The starting design is a nanobody against a GNAT family acetyltransferase from Pseudoalteromonas.

Target: MNVERLEQIAIPLANKFYQAHNVRGRANKQDEVWVVKNPSIIAACRIQNRVDALFLSTLYVDEKWRGKGIAKQIILAALSQHTQPVFTFAYAHLEAFYQAIHFRCVDTLPEELAYMFKAYRQQGRDIIAMKYQA

Starting nanobody: EVKLVESGGGLVQPGGSLRLSCAASGSMDDILSTGWYRQTPGKQRDLVADISIYGTIKYGDSVKGRFTISRDNTKNTVYLQMNSLKPEDTAVYYCYGRFLGPIHYWGQGTQVTVSS

Co-folded model of the target and the binder:
């Protein structure tokens, strides 16, 4: 099992993984993309730079590989790259998972993320805003 | 609990080399990075070098090109190769382990003295 950050040219492989699993969202060439391979991609997520804040999103673990701590591993890899705050919009039922890895619920978001959060809530997504700060 | 133990410090002439080691013991499950800071009397600890669990390396500006950080995962040991040493490199060098969450660990420090 191999955790790695994809080079820009390899980002389409993560998007093929997302499409194969009917995941909404896609990585673009500006995104920091992390994957887990065994030997092909079994999990992916991305970090986007949002003006003095980092945004973790599009986290997906192949159904066959769940319950093995892979989500924590890929998040740990992404967090290891940065000392800046990292935000995420967690589905409400995952709050405890993110709290166990030291994300906290927040009421205040940087302007761009606040706009995105409002838009996603208006689409009916049951999400909460959470922040990791080392 | 995690313990970090530095070794390899000492006295060396200007232009010389030293290799520092930081051996880690305890649970490394949530480690994010390991690195080196240094401190001279009356000053704050300054970043020397840092290596993440996935290989990303950062150096302090004053040591770039002269110092090299590396890691041996089989020994849970991080190394700092210090070349072209200058008197300004004289300091106590601390190993630092950054972990997921609020708790991080420091070694006891090892003295490096660069003097004729």
């Amino acid at each position: 099992m191999n955790v790695e950050r994809l080079e820009q040219i390899a980002i389409p492989l993560a998007n093929k993984f997302y499409q194969a699993h009917n995941v909404r969202g896609r990585a673009n060439k500006q995104d920091e993309v992390w994957v887990v391979k065994n030997p092909s991609i079994i999990a992916a997520c991305r970090i986007q730079n949002r003006v003095d804040a980092l945004f973790l999103s599009t986290l997906y673990v192949d159904e066959k590989w769940r319950g093995k701590g892979i989500a924590k591993q890929i998040i740990l890899a992404a967090l290891s790259q940065h000392t800046q705050p990292v935000f995420t919009f967690a589905y409400a039922h995952l709050e405890a998972f993110y709290q166990a890895i030291h994300f906290r619920c927040v009421d205040t978001l940087p302007e761009e993320l606040a706009y995105m959060f409002k838009a996603y809530r208006q689409q009916g997504r049951d999400i909460i805003a959470m922040k990791y700060q080392a | 609990e995690v313990k970090l133990v530095e070794s390899g410090g000492g006295l060396v002439q200007p232009g010389g080399s030293l290799r520092l080691s930081c051996a880690a013991s305890g649970s490394m499950d949530d480690i994010l990075s390991t690195g080196w800071y240094r401190q001279t009397p009356g000053k704050q600890r300054d970043l020397v070098a840092d290596i993440s669990i996935y290989g990303t390396i950062k150096y302090g500006d004053s040591v770039k090109g002269r110092f090299t950080i590396s890691r041996d995962n089989t020994k849970n040991t991080v190394y700092l190769q210090m070349n072209s040493l200058k008197p300004e490199d004289t300091a106590v060098y601390y190993c630092y382990g950054r972990f997921l969450g609020p708790i991080h660990y420091w070694g006891q420090g090892t003295q490096v003295t660069v003097s004729s």

Numbering is sequential along each chain rather than an antibody scheme. All structures and binding effects here are computed predictions, not experimental findings.

The binder sits against a target helix and its neighboring strands and loops. In CDR1, D30 forms a salt bridge with target K72, and L32 rests on target L76 and S80. In CDR2, Y54 lies against target V3, W34 and A77, while T56 hydrogen bonds to target Q81. In CDR3, R98 hydrogen bonds to the target backbone at S80 and H82, L100 nestles among target L76, I101, H102 and Y132, and the G101 backbone bonds to target Y132.

Each candidate modifies the running best, and its changes carry forward only if it comes out ahead.

## Candidate 1

G101->S adds a side chain where the binder backbone bonds to target Y132. The predicted outcome is a large loss of binding. No reliable pose emerges. In this background, the loop may depend on glycine's flexibility.

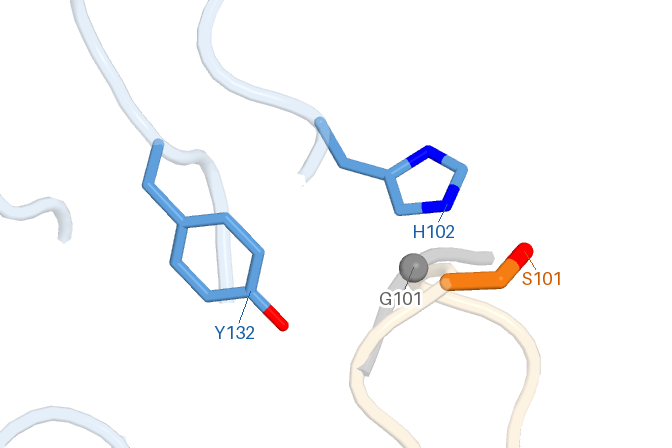
G101->S near target H102 and Y132, with the old side chain gray, the new one orange and target residues blue. Dashes in these pictures mark polar contacts in a single prediction; the description keeps to bonds found in a majority of the models.

## Candidate 2

Y54->P replaces the ring against target V3, W34 and A77, and R98->Q shortens the side chain reaching the target backbone. Binding is expected to fall sharply, and the placement becomes uncertain. Proline may distort CDR2, or glutamine may fall short of arginine's partners.

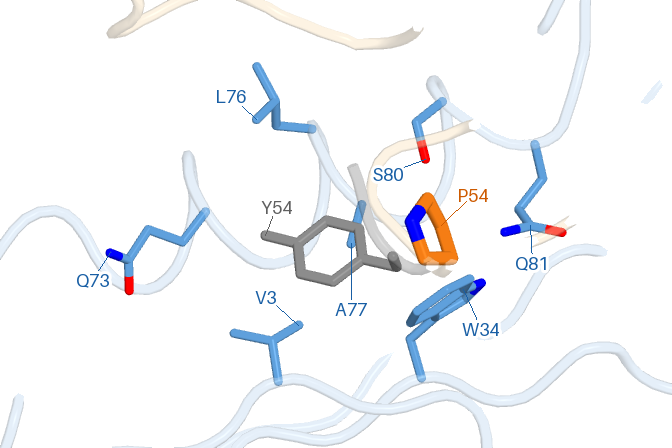
Y54->P overlaid on the earlier pose, near target V3, W34 and A77.

## Candidate 3

L32->N swaps the leucine on target L76 and S80 for an amide. This is likely very detrimental to binding. The model finds no convincing pose, plausibly because a polar group is a poor partner for the target's leucine.

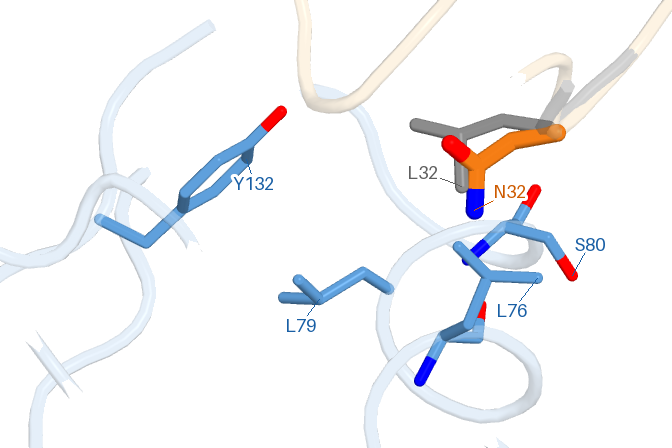
L32->N overlaid on the earlier pose, near target L76 and S80.

## Candidate 4

D29->E lengthens an acid that grazes target L76, and Y54->I replaces the ring on target V3, W34 and A77. The pair greatly improves predicted binding and becomes the running best.

E29 brushes target K72 and L76, while I54 keeps W34 and A77 but loses V3. A compact hydrophobe may fit better, or the longer acid may benefit from the nearby lysine. Neither change is tested alone.

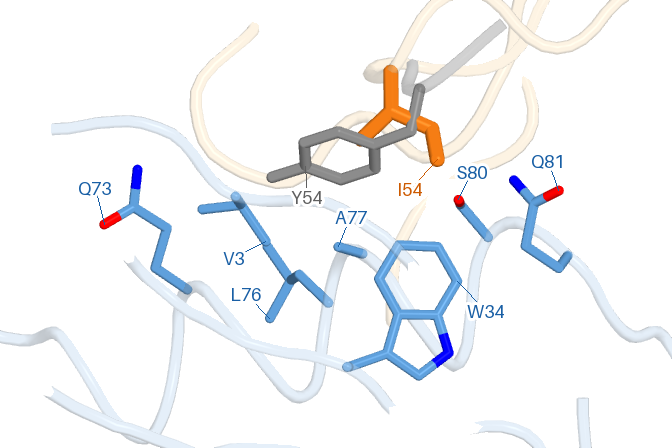
Y54->I near target V3, W34 and A77.

## Candidate 5

L32->Y enlarges the residue on target L76 and S80, T56->N alters the partner of target Q81, and F99->I replaces a ring skimming target Y132. The binder appears to underperform the running best badly, with no dependable pose. Crowding by tyrosine is one possible cause among the three changes.

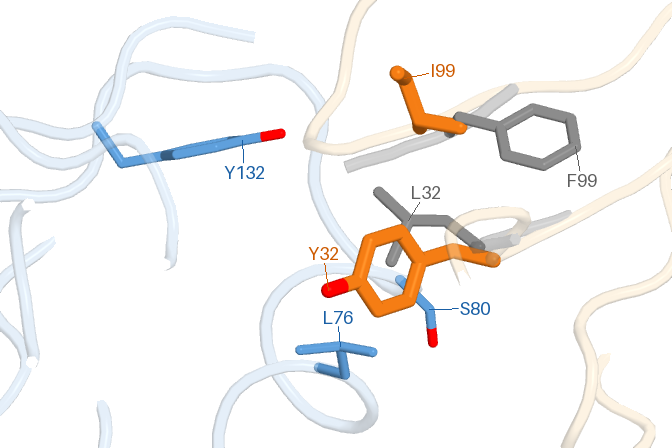
L32->Y and F99->I overlaid on the earlier pose, near target L76, S80 and Y132.

## Candidate 6

I53->F enlarges a residue on target L76, I54->V trims the one on target W34 and A77, and G101->S revisits the backbone link to target Y132. The predicted outcome is a gain in binding, so all three carry forward.

F53 spans target L76, A77 and S80, and V54 keeps its predecessor's partners. Binder S101 and P102 now lean on target H102, the L100 backbone takes over the bond to target Y132, and binder K58 bonds to the backbone of target Q81. Broader coverage of the helix may help, though no change can be credited alone. Serine at 101 fared badly by itself, so its effect seems to depend on context.

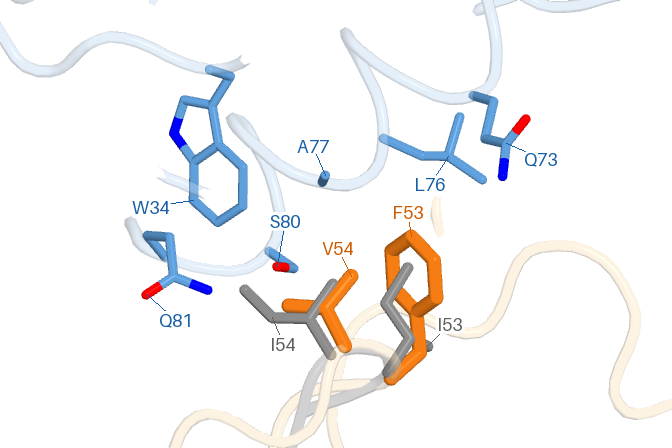
I54->V and I53->F near target W34, L76, A77 and S80.

## Candidate 7

D30->S removes the acid that pairs with target K72 and rests on L76. Binding is expected to drop steeply. S30 only grazes K72, and binder P102 loses contact with target H102. The salt bridge probably helps anchor the whole interface.

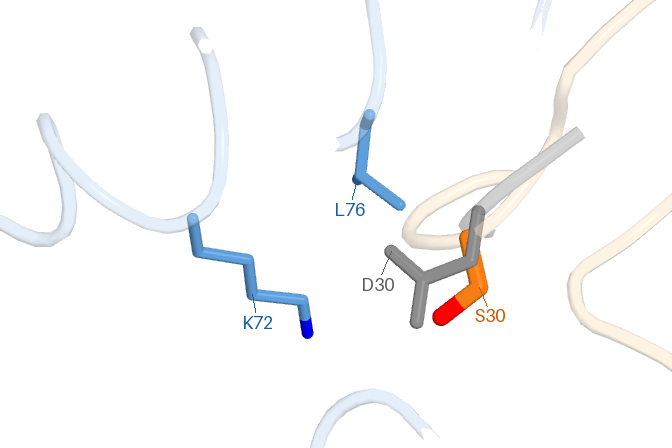
D30->S near target K72 and L76.

## Candidate 8

L32->A shrinks the residue on target L76 and S80, and S101->G removes the side chain against target H102. Together they are likely very harmful to binding, and no clear pose remains. Alanine may leave a gap over the helix, though glycine could also loosen CDR3.

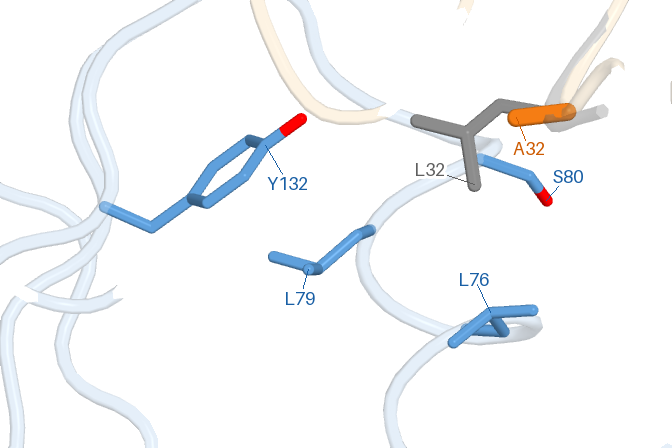
L32->A overlaid on the earlier pose, near target L76 and S80.

## Candidate 9

L32->I reshapes the contact with target L76 and S80. R98->Y replaces the arginine that bonds to the target backbone and lies against S80 and T83, and F99->L alters a marginal contact with target Y132. The set severely impairs predicted binding, leaving the pose unresolved. Tyrosine cannot reproduce arginine's multiple hydrogen bond donors, but the other changes may contribute.

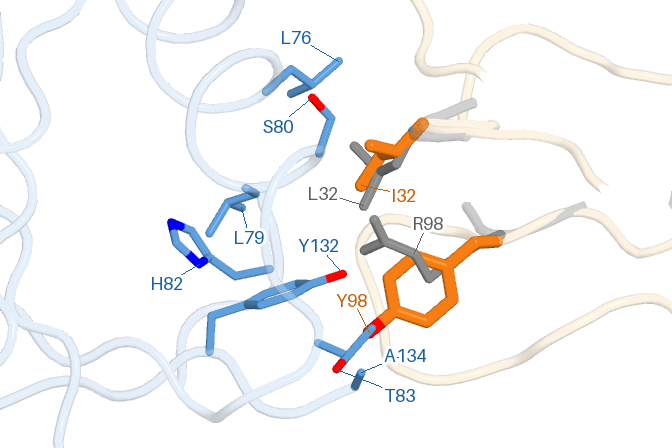
R98->Y and L32->I overlaid on the earlier pose, near target L76, S80, H82 and T83.

## Candidate 10

K58->R keeps the charge on the residue bonded to the backbone of target Q81. In the model, the binder falls far behind the running best. R58 makes no lasting target contact, and binder T56 also loses its hydrogen bond to Q81. The bulkier tip probably cannot adopt lysine's geometry, so charge alone seems insufficient.

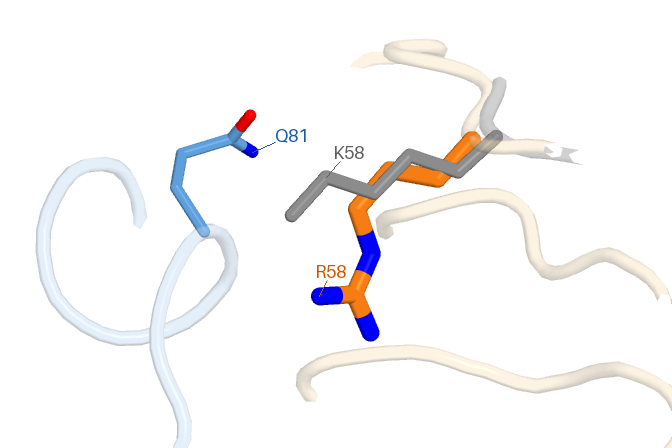
K58->R near target Q81.

## Candidate 11

D30->L removes the partner of target K72, L32->I alters the contact with target L76 and S80, and L100->I reshapes the residue among target L76, I101, H102 and Y132. The predicted outcome is a heavy loss of binding, without a reliable pose. Losing the acid could suffice, judging by D30->S, and branching near the backbone may fit poorly at either leucine site.

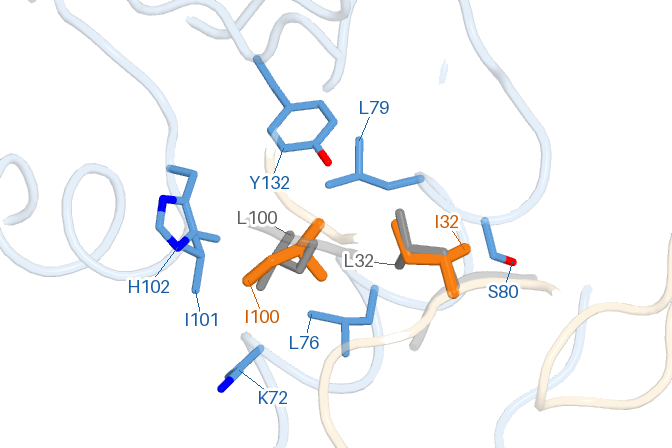
L100->I and L32->I overlaid on the earlier pose, near target L76, S80, I101 and Y132.

## Candidate 12

D30->R reverses the charge facing target K72, F99->A removes the ring near target Y132, and P102->A replaces the proline on target H102 and A134. Binding is expected to decrease greatly, and the model cannot settle on a placement. Repulsion from K72 is plausible, as is a floppier CDR3.

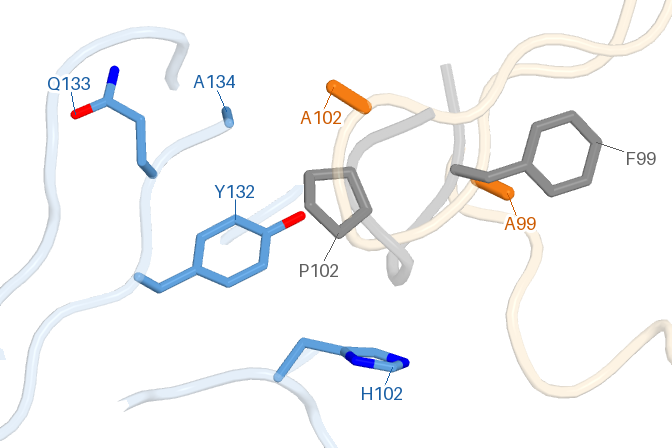
P102->A and F99->A near target H102, Y132 and A134.

## Candidate 13

H104->Y changes a CDR3 residue that just reaches target A134. It is likely beneficial for binding and joins the running best. Y104 only brushes target T83, so the contacts do not explain the gain.

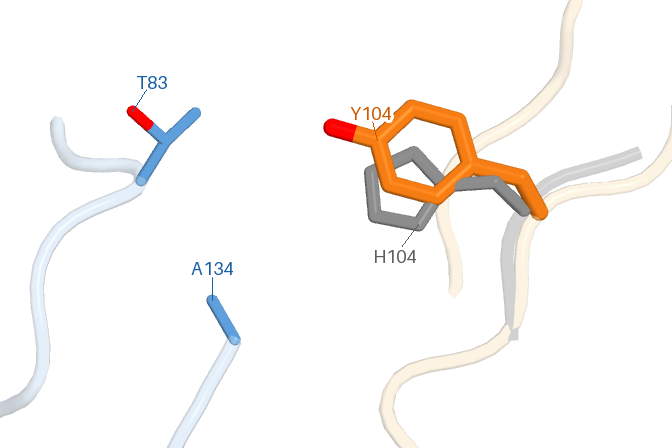
H104->Y near target T83 and A134.

## Candidate 14

R98->I removes the donor to the target backbone at S80 and H82, and L100->S shrinks the residue among target L76, I101, H102 and Y132. The pair strongly weakens predicted binding and yields no trustworthy pose. Isoleucine's side chain cannot hydrogen bond, and serine probably leaves a hydrophobic site unfilled.

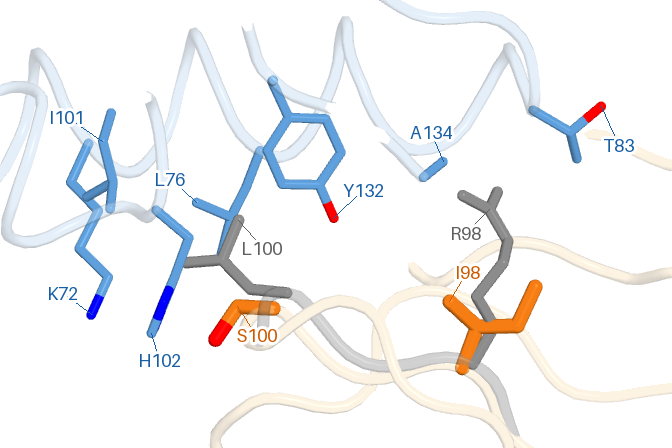
L100->S and R98->I overlaid on the earlier pose, near target L76, T83, I101 and Y132.

## Candidate 15

L32->V shortens the residue on target L76 and S80, L100->M alters the one beside target I101 and Y132, and S101->P replaces the contact with target H102. The binder is predicted to trail the running best by a wide margin, with its position uncertain. Either hydrophobe may fit less snugly, or proline may strain the loop.

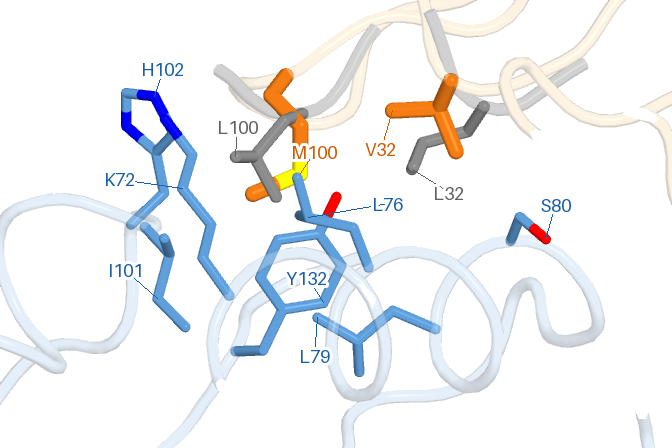
L100->M and L32->V near target L76, S80, I101 and Y132.

## Candidate 16

F99->L, this time alone, replaces the ring skimming target Y132. The predicted outcome is a large loss of binding. L99 still grazes Y132, and binder L32 even adds a contact with target L79. The contacts do not account for the loss; perhaps phenylalanine supports the shape of CDR3.

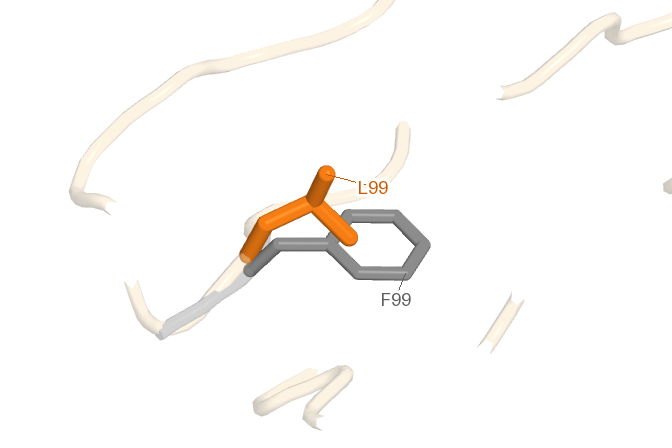
Close-up of F99->L, with no target residue near enough to be drawn.

## Candidate 17

L32->F puts a ring against target L76 and S80, and K58->Q neutralizes the residue bonded to the backbone of target Q81. Binding is expected to decline sharply, and no credible pose is found. The ring may crowd the helix, or glutamine may miss lysine's hydrogen bond.

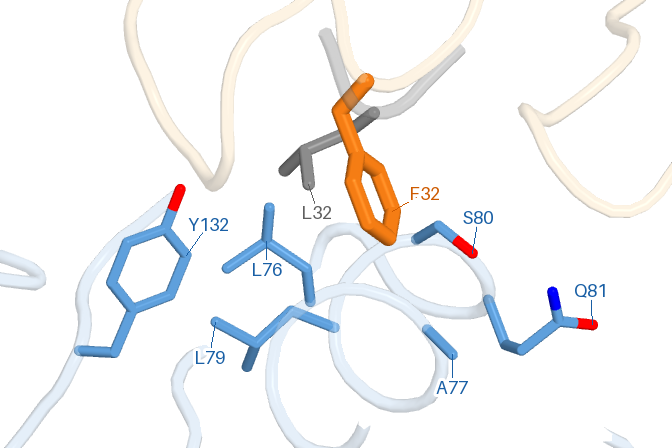
L32->F overlaid on the earlier pose, near target L76, S80 and Q81.

## What the target wants

Candidate 13 is the overall best, with a confidently modelled interface and much better predicted binding than the start. It carries D29->E, I53->F, Y54->V, G101->S and H104->Y.

Final nanobody: EVKLVESGGGLVQPGGSLRLSCAASGSMEDILSTGWYRQTPGKQRDLVADISFVGTIKYGDSVKGRFTISRDNTKNTVYLQMNSLKPEDTAVYYCYGRFLSPIYYWGQGTQVTVSS

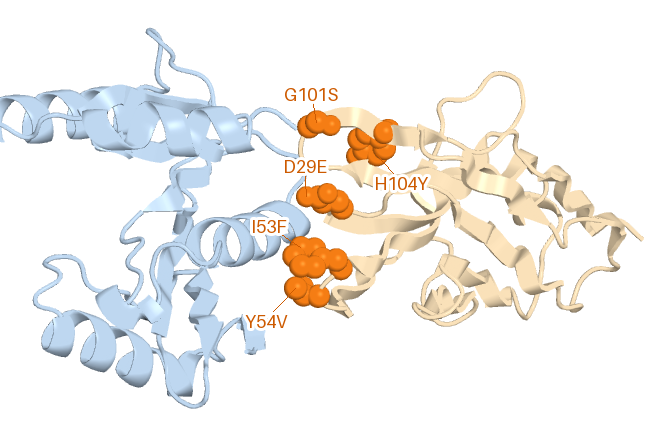
The final complex, with the target pale blue, the binder pale orange and side chains that differ from the start as orange spheres.

The predictions favor hydrophobic coverage around target L76, A77 and S80: leucine at binder positions 32 and 100, phenylalanine at 53, and a compact hydrophobe at 54 beside target W34. Polar anchors surround this patch, with D30 facing target K72, T56 and K58 engaging target Q81, and R98 reaching the target backbone at S80 and H82. Binder S101 and P102 cover target H102, and F99 and Y104 are preferred despite little direct contact.

The predictions argue against removing the acid at 30, making 32 polar, or assuming that conservative swaps such as K58->R and F99->L are safe. Every candidate altering L32, R98 or L100 fares much worse, although only L32->N isolates one of those positions.